Substitutions in a nanobody designed against a CdiI immunity protein

The target is the CdiI immunity protein domain-containing protein of Bacillus wiedmannii, or possibly one domain of it: MDKIPPILLTNIDTLDAVFQFLAGTFHQDTFYEDALKELLEETHKEYLQDAIVFLSEFLKNDYSSEEKREYIRYSADGIYFEGLEITPLEWLENIVEILKQTVRVY

The starting nanobody, numbered sequentially along its chain, is: QVQLVESGGGVVQAGGSLRLSCAASGSIRHILSYAWYRQAPGNVRRLVAAIITPVDKENYEDSVRGRFTISRDNAENTVSLQMNSLKPEDTAIYYCNVIFNHEETGEIEESWGQGTQVTVSS

The two are predicted to dock like this:
Amino acid sequence: MDKIPPILLTNIDTLDAVFQFLAGTFHQDTFYEDALKELLEETHKEYLQDAIVFLSEFLKNDYSSEEKREYIRYSADGIYFEGLEITPLEWLENIVEILKQTVRVY
Amino acid sequence: QVQLVESGGGVVQAGGSLRLSCAASGSIRHILSYAWYRQAPGNVRRLVAAIITPVDKENYEDSVRGRFTISRDNAENTVSLQMNSLKPEDTAIYYCNVIFNHEETGEIEESWGQGTQVTVSS
């Protein structure tokens, strides 16, 4: 008896937002550093603030670390995590911190 | 444990320049950002400038834009703040801030320097 993990059943709007952000930003046709630089330099502050919210909600939920890592790999399919020497979960935590530092109000 | 060693503060006349430096050492895997904050007496600590790694995006408080320049040294885990055209309003304690992944756990941590006084006289 295999149930769909709760993250997939109860957070469809959050999961969709996470997927659209990651797949749209870090897709197969871009280099990671170029994609990140473009995001930080060319995206409205309000969108970056929204991303902080839904990415943080995804990271804080009671889903297993394995489920979160699998979804991140699926969504950010242009990222070669083994080459970065970082897990997908650690990587996404760093992305959220980078976004926070970018939008910090003086 | 991570140590931040600040230097470069002092007393300078208005219109002068100072260069602050901060060297980070210890259990650091990746640095995510360097920043300088300042706190004048009776005020809250406020961000002055930040540099976000690895893409080196620079952010500045409006009052210092064009006068202050943040930079980092890739080889030394060091951040600097070049402060030109100093005004009495720039008088404050300046704090180095580093956000990084801990070398062993990968957890995001934040560390602060002890602060260095900058005093700009008329």

All structures and effects on binding described here are predicted by computation, and none is measured in the laboratory.

The first candidate carries I108V in CDR3, where Ile108 rests against the target's Glu93 and Glu97. Predicted affinity falls sharply from that of the starting design. The binder can no longer be placed reliably on the target. Valine is only a methylene group smaller, which suggests that the starting interface has little margin for lost contact.

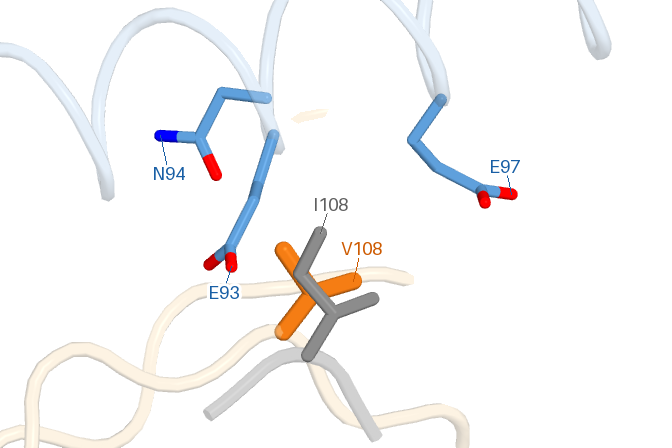
I108V beside target Glu93, Asn94 and Glu97, with the old side chain gray, the new one orange and target residues blue. In every panel, a dashed line is a polar contact in that particular model; the text goes by what most predictions agree on, which may be fewer bonds.

I99V/I108V shortens both that residue and CDR3's Ile99, which lies against the target's Glu97 and Gln101. The predicted effect is strongly negative, and again no dependable binding arrangement emerges. Since I108V does this alone, the pair says little about valine at 99.

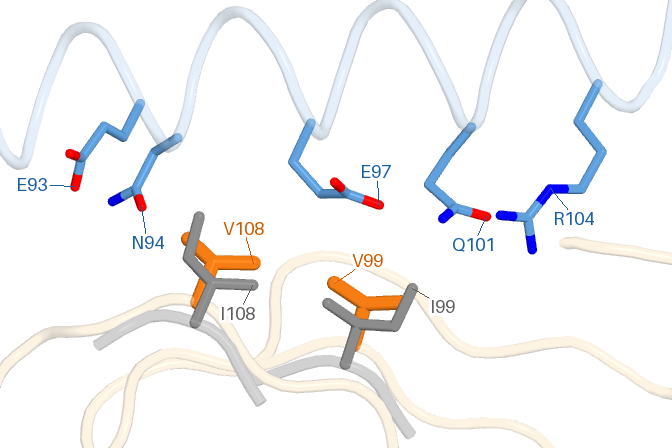
I99V/I108V with target Glu93, Asn94, Glu97, Gln101 and Arg104.

In L32T/I52A, the residues replaced are Leu32 of CDR1, which contacts the target's Asn94 and Glu97, and Ile52 of CDR2, which contacts its Ile98 and Gln101. Predicted affinity falls steeply, and the binder's position becomes uncertain. Both substitutions remove hydrocarbon that covers one target helix, a plausible cause, although their shares cannot be separated here.

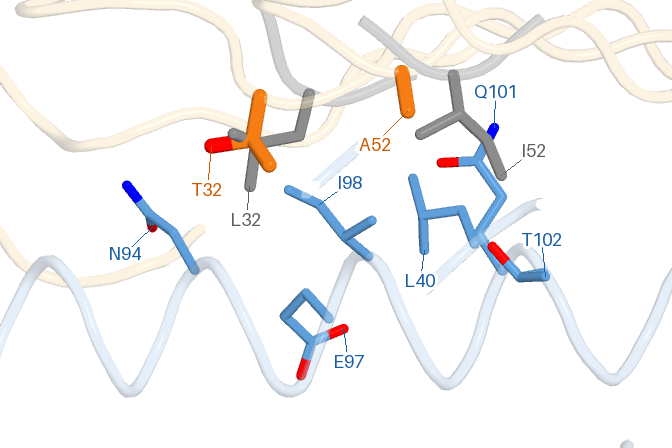
L32T/I52A with target Leu40, Asn94, Glu97, Ile98, Gln101 and Thr102.

The next candidate is V55T/G106S. Val55 in CDR2 sits against the target's Leu36 and Lys37, while Gly106 in CDR3 only grazes its Glu90. The predicted effect is negative. Thr55 keeps the contacts of valine and Ser106 settles against Glu90, but the binder's Arg29 loses its salt bridge to that glutamate. That loss, or a polar hydroxyl beside Leu36, could be responsible.

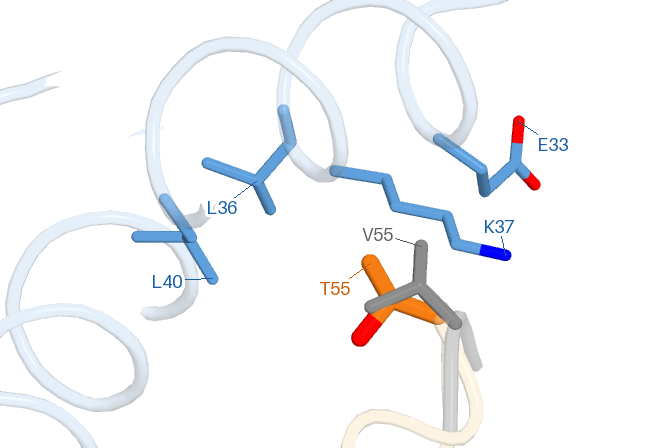
V55T with target Glu33, Leu36, Lys37 and Leu40.

I52L/V55I alters two CDR2 residues, Ile52 next to the target's Ile98 and Gln101, and Val55 next to its Leu36 and Lys37. Predicted affinity falls far below that of the starting design. Leu52 retains Gln101 but not Ile98, and Ile55 exchanges Leu36 for Leu40. The binder's Asn59 gains the target's Val105, while its Leu47 leaves Arg104. With hydrophobic character preserved, the likely difficulty is shape at one or both positions.

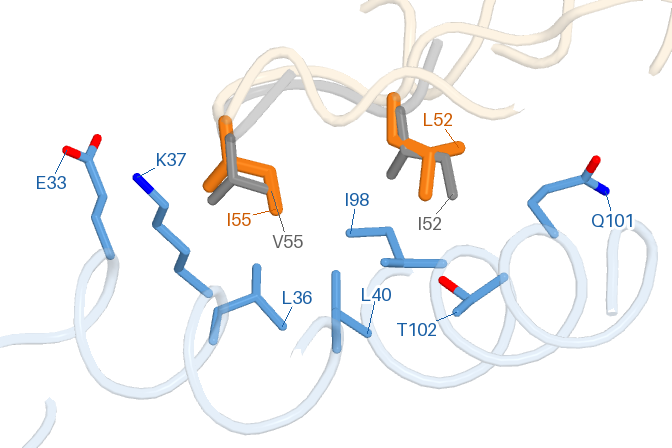
I52L/V55I with target Glu33, Leu36, Lys37, Leu40, Ile98, Gln101 and Thr102.

I99N puts an amide in place of the isoleucine that contacts the target's Glu97 and Gln101. Here predicted affinity falls. Asn99 only brushes those residues and Arg104. New contacts, from the binder's Ser33 to the target's Gln101 and from its Leu47 and Asn59 to Val105, apparently do not compensate. Glutamate and glutamine have hydrocarbon stems beneath their polar tips, and isoleucine probably covers these better than asparagine can.

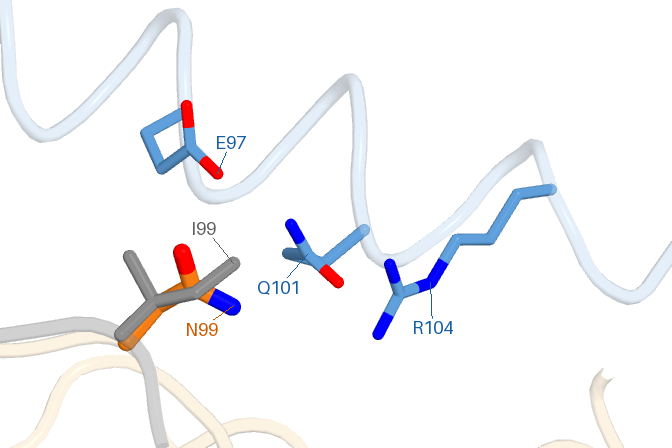
I99N with target Glu97, Gln101 and Arg104.

N101P replaces a CDR3 asparagine that forms a hydrogen bond with the target's Asn94. The predicted effect is large and negative, leaving no well-defined complex. Proline cannot supply the amide's hydrogen bond and also constrains the backbone, either of which may unsettle the loop.

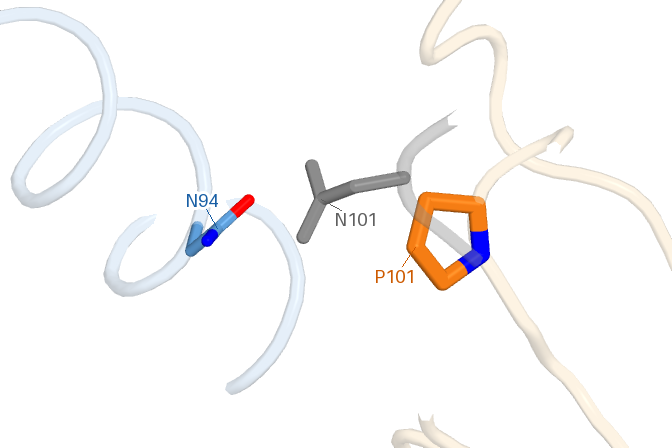
N101P with target Asn94.

H30R changes CDR1 at a histidine with no consistent target contact. Predicted affinity rises, and this candidate becomes the best design so far. Arg30 reaches lightly toward the target's Leu84, Glu85, Ile86 and Asn94, and the binder's Val55 gains contact with Glu33. A long, positive side chain may suit this acidic surface, but no salt bridge appears, so the contacts explain the gain only partly.

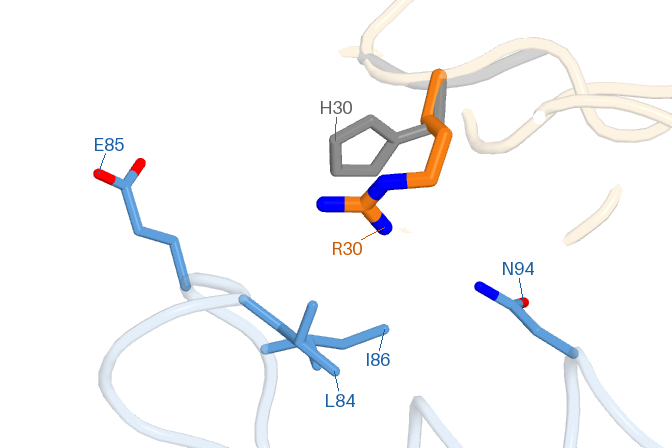
H30R with target Leu84, Glu85, Ile86 and Asn94.

With Arg30 retained, K57V replaces a CDR2 lysine lying along the target's Leu40 and Glu41. The predicted effect is positive, and Val57 joins the best design so far. It keeps both contacts and adds the target's Lys37. A compact side chain probably fits well against Leu40 and the stem of Lys37, and it removes a positive charge from that lysine's vicinity.

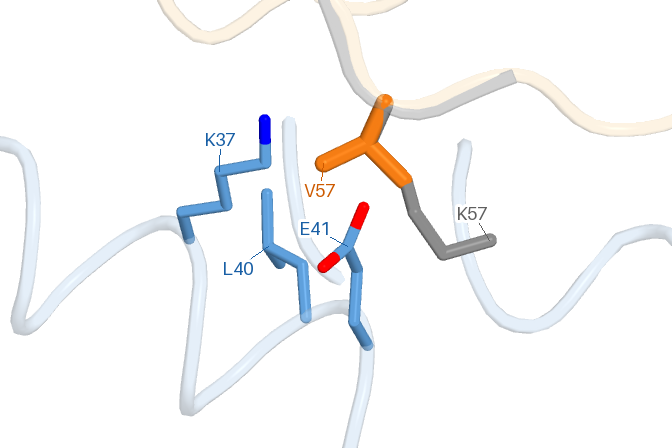
K57V with target Lys37, Leu40 and Glu41.

On this background, L32T alone replaces the leucine adjoining the target's Asn94 and Glu97. Predicted affinity falls markedly. The model cannot settle on a placement for the binder, presumably because threonine is too short and polar to cover the helix as leucine does. This substitution might therefore have been enough to account for the L32T/I52A result.

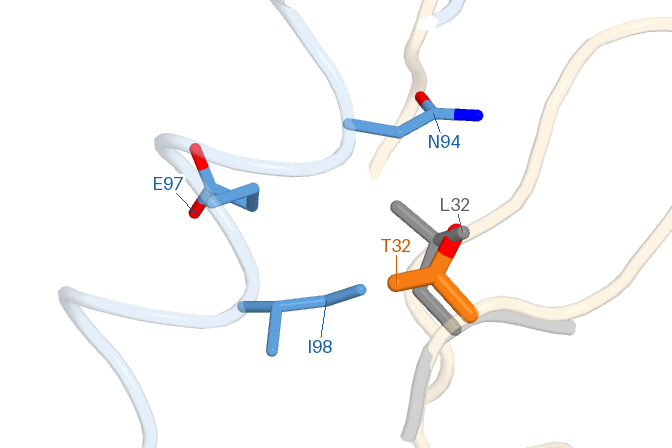
L32T with target Asn94, Glu97 and Ile98.

P54Y/V57M enlarges two CDR2 residues: Pro54, in marginal contact with the target's Glu33, and Val57, against its Lys37, Leu40 and Glu41. Relative to the best design so far, the predicted effect is strongly negative. Tyr54 hydrogen-bonds to the target's Tyr32 and also meets Leu36 and Ile98, but Met57 gives up Lys37. The binder's Ile52 trades Leu40 for Thr102, and its Val55 loses Glu33. Added bulk at either position may displace the loop, outweighing the new contacts.

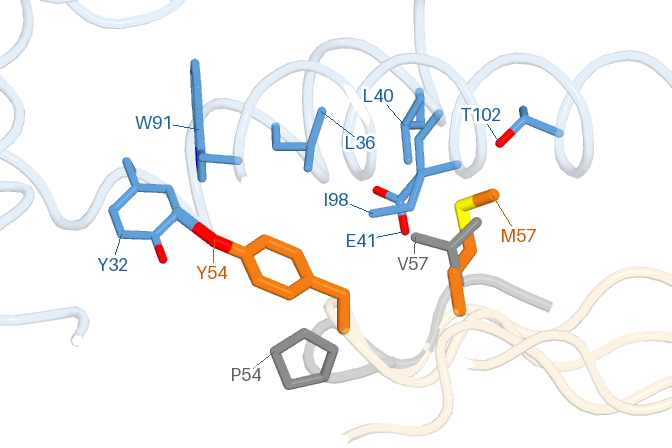
P54Y/V57M with target Tyr32, Leu36, Leu40, Glu41, Trp91, Ile98 and Thr102.

I108R introduces a positive charge where isoleucine rests on the target's Glu93 and Glu97. Predicted affinity falls by a wide margin. Arg108 does form a salt bridge with Glu97, while contact with Glu93 disappears. An exposed ion pair competes with water and restricts a flexible side chain, so it may be a poor exchange for a compact nonpolar residue.

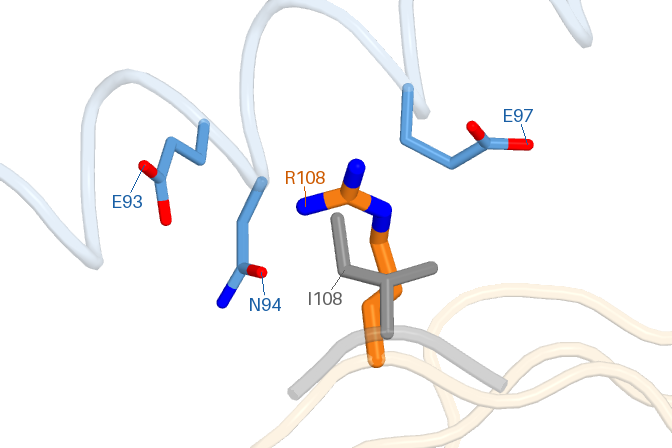
I108R with target Glu93, Asn94 and Glu97.

P54E/E107G replaces the proline that skims the target's Glu33 and a CDR3 glutamate with no lasting target contact. Predicted affinity rises, and both substitutions enter the best design so far. Glu54 hydrogen-bonds to the target's Tyr32 and lies against that ring and Leu36, while Gly107 stays clear of the target. The binder's Ser33 gains a hydrogen bond to the target's Gln101, which Ala50 now also contacts. Glutamate may reach Tyr32 with less crowding than tyrosine, but Gly107 could equally help by loosening CDR3 or removing a negative charge.

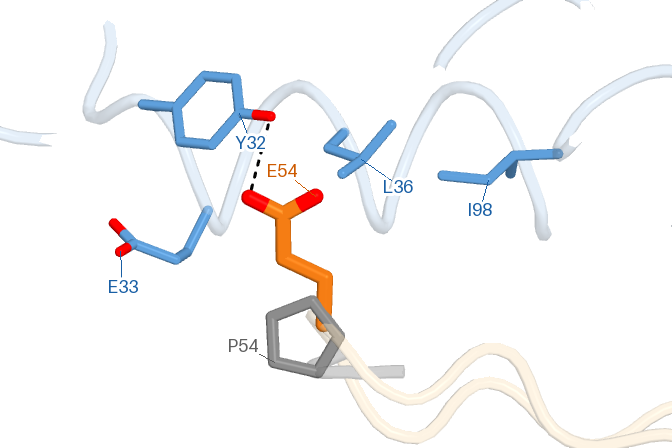
P54E with target Tyr32, Glu33, Leu36 and Ile98.

V55L/V57I lengthens both CDR2 valines, which together cover the target's Glu33, Leu36, Lys37, Leu40 and Glu41. The predicted effect is heavily negative. Leu55 keeps the same partners, but Ile57 loses Lys37 and the binder's Ile52 loses Leu40, as in the candidate with Met57. The binder's Ser33 and Ala50 part from the target's Gln101, although Ile99 gains it. The loop seems to have little room for larger residues, though neither substitution is isolated.

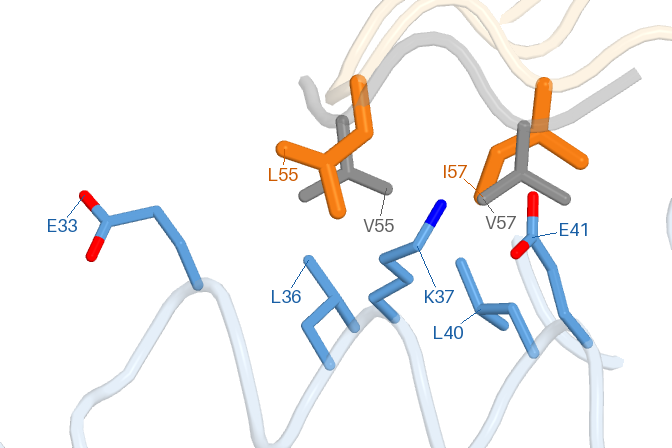
V55L/V57I with target Glu33, Leu36, Lys37, Leu40 and Glu41.

S33D/N101P changes two hydrogen-bonding residues, Ser33 in CDR1, paired with the target's Gln101, and Asn101 in CDR3, paired with its Asn94. Predicted affinity falls considerably. Asp33 still bonds to Gln101, as the binder's Tyr37 now does, but Pro101 hardly reaches Asn94. The binder's Leu32 and Ile99 lose Glu97, and Ile52 loses Gln101. Given its earlier effect alone, proline is the likelier cause, leaving the value of aspartate unresolved.

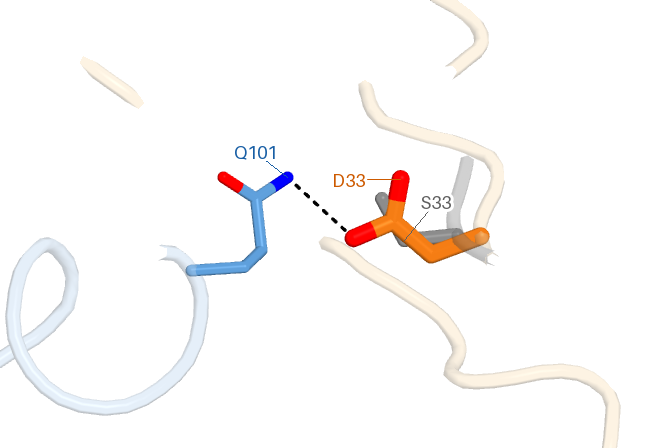
S33D with target Gln101.

I108V is applied to the best design so far, again shortening the isoleucine that spans the target's Glu93 and Glu97. Predicted affinity is essentially unchanged, and the substitution is not retained. Val108 keeps only Glu97. The binder's Tyr37 and Asn97 gain hydrogen bonds to the target's Gln101, Ile99 shifts from Glu97 to Gln101, Leu32 loses Glu97, and Ile52 loses Gln101. The substitutions accumulated since the start may let the interface absorb a change it could not initially tolerate.

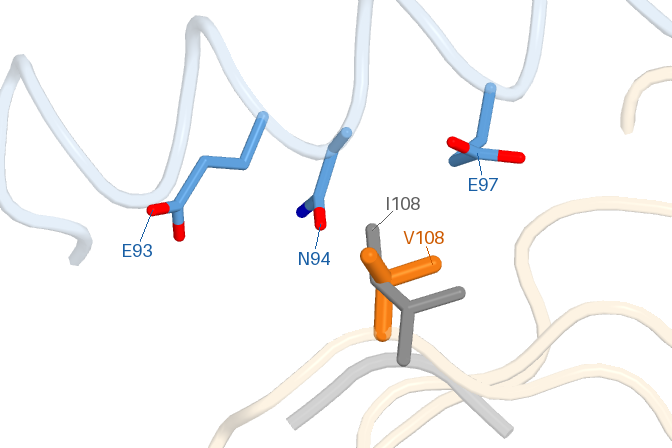
I108V with target Glu93, Asn94 and Glu97.

The best design overall carries H30R/P54E/K57V/E107G, with a confidently modelled interface and a predicted affinity far above that of the start. Its sequence is: QVQLVESGGGVVQAGGSLRLSCAASGSIRRILSYAWYRQAPGNVRRLVAAIITEVDVENYEDSVRGRFTISRDNAENTVSLQMNSLKPEDTAIYYCNVIFNHEETGGIEESWGQGTQVTVSS

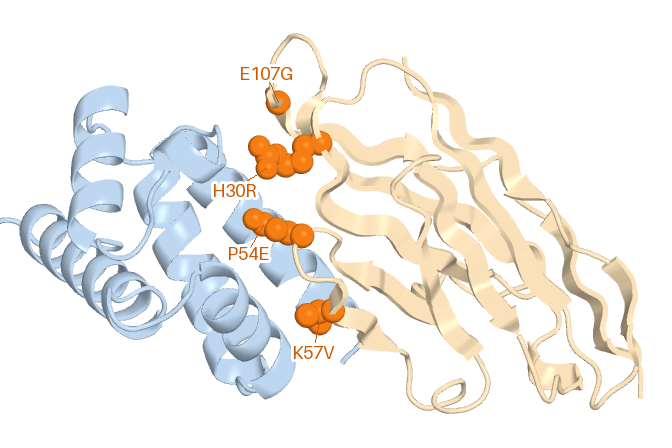
The final complex, with the target pale blue, the binder pale orange and side chains that differ from the start as orange spheres.

The predictions favor a binder that lays closely fitting nonpolar side chains across this target's helices, even over charged residues. Along the target stretch from Glu93 to Gln101, the binder's Leu32, Ile52, Ile99 and Ile108 provide that cover, with hydrogen bonds from its Asn101 to Asn94 and from its Ser33 to Gln101. Against the target's Leu36, Lys37 and Leu40, small branched valines are preferred at binder positions 55 and 57. Glu54, bonded to the target's Tyr32, is favored in combination with Gly107. Arginine is favored at binder position 30 despite making no firm contact. In the final model, the binder's Leu47 and Asn59 also meet the target's Val105, and its Glu110 forms a salt bridge with Arg104.

The predictions argue against shorter polar residues at binder positions 32 and 99, proline at 101 and arginine at 108, where valine is tolerated only in the improved background. They also discourage reshaping position 52 or enlarging 55 and 57, although that evidence comes from paired substitutions. On this surface, a new salt bridge or hydrogen bond appears worthwhile only when the surrounding fit is preserved.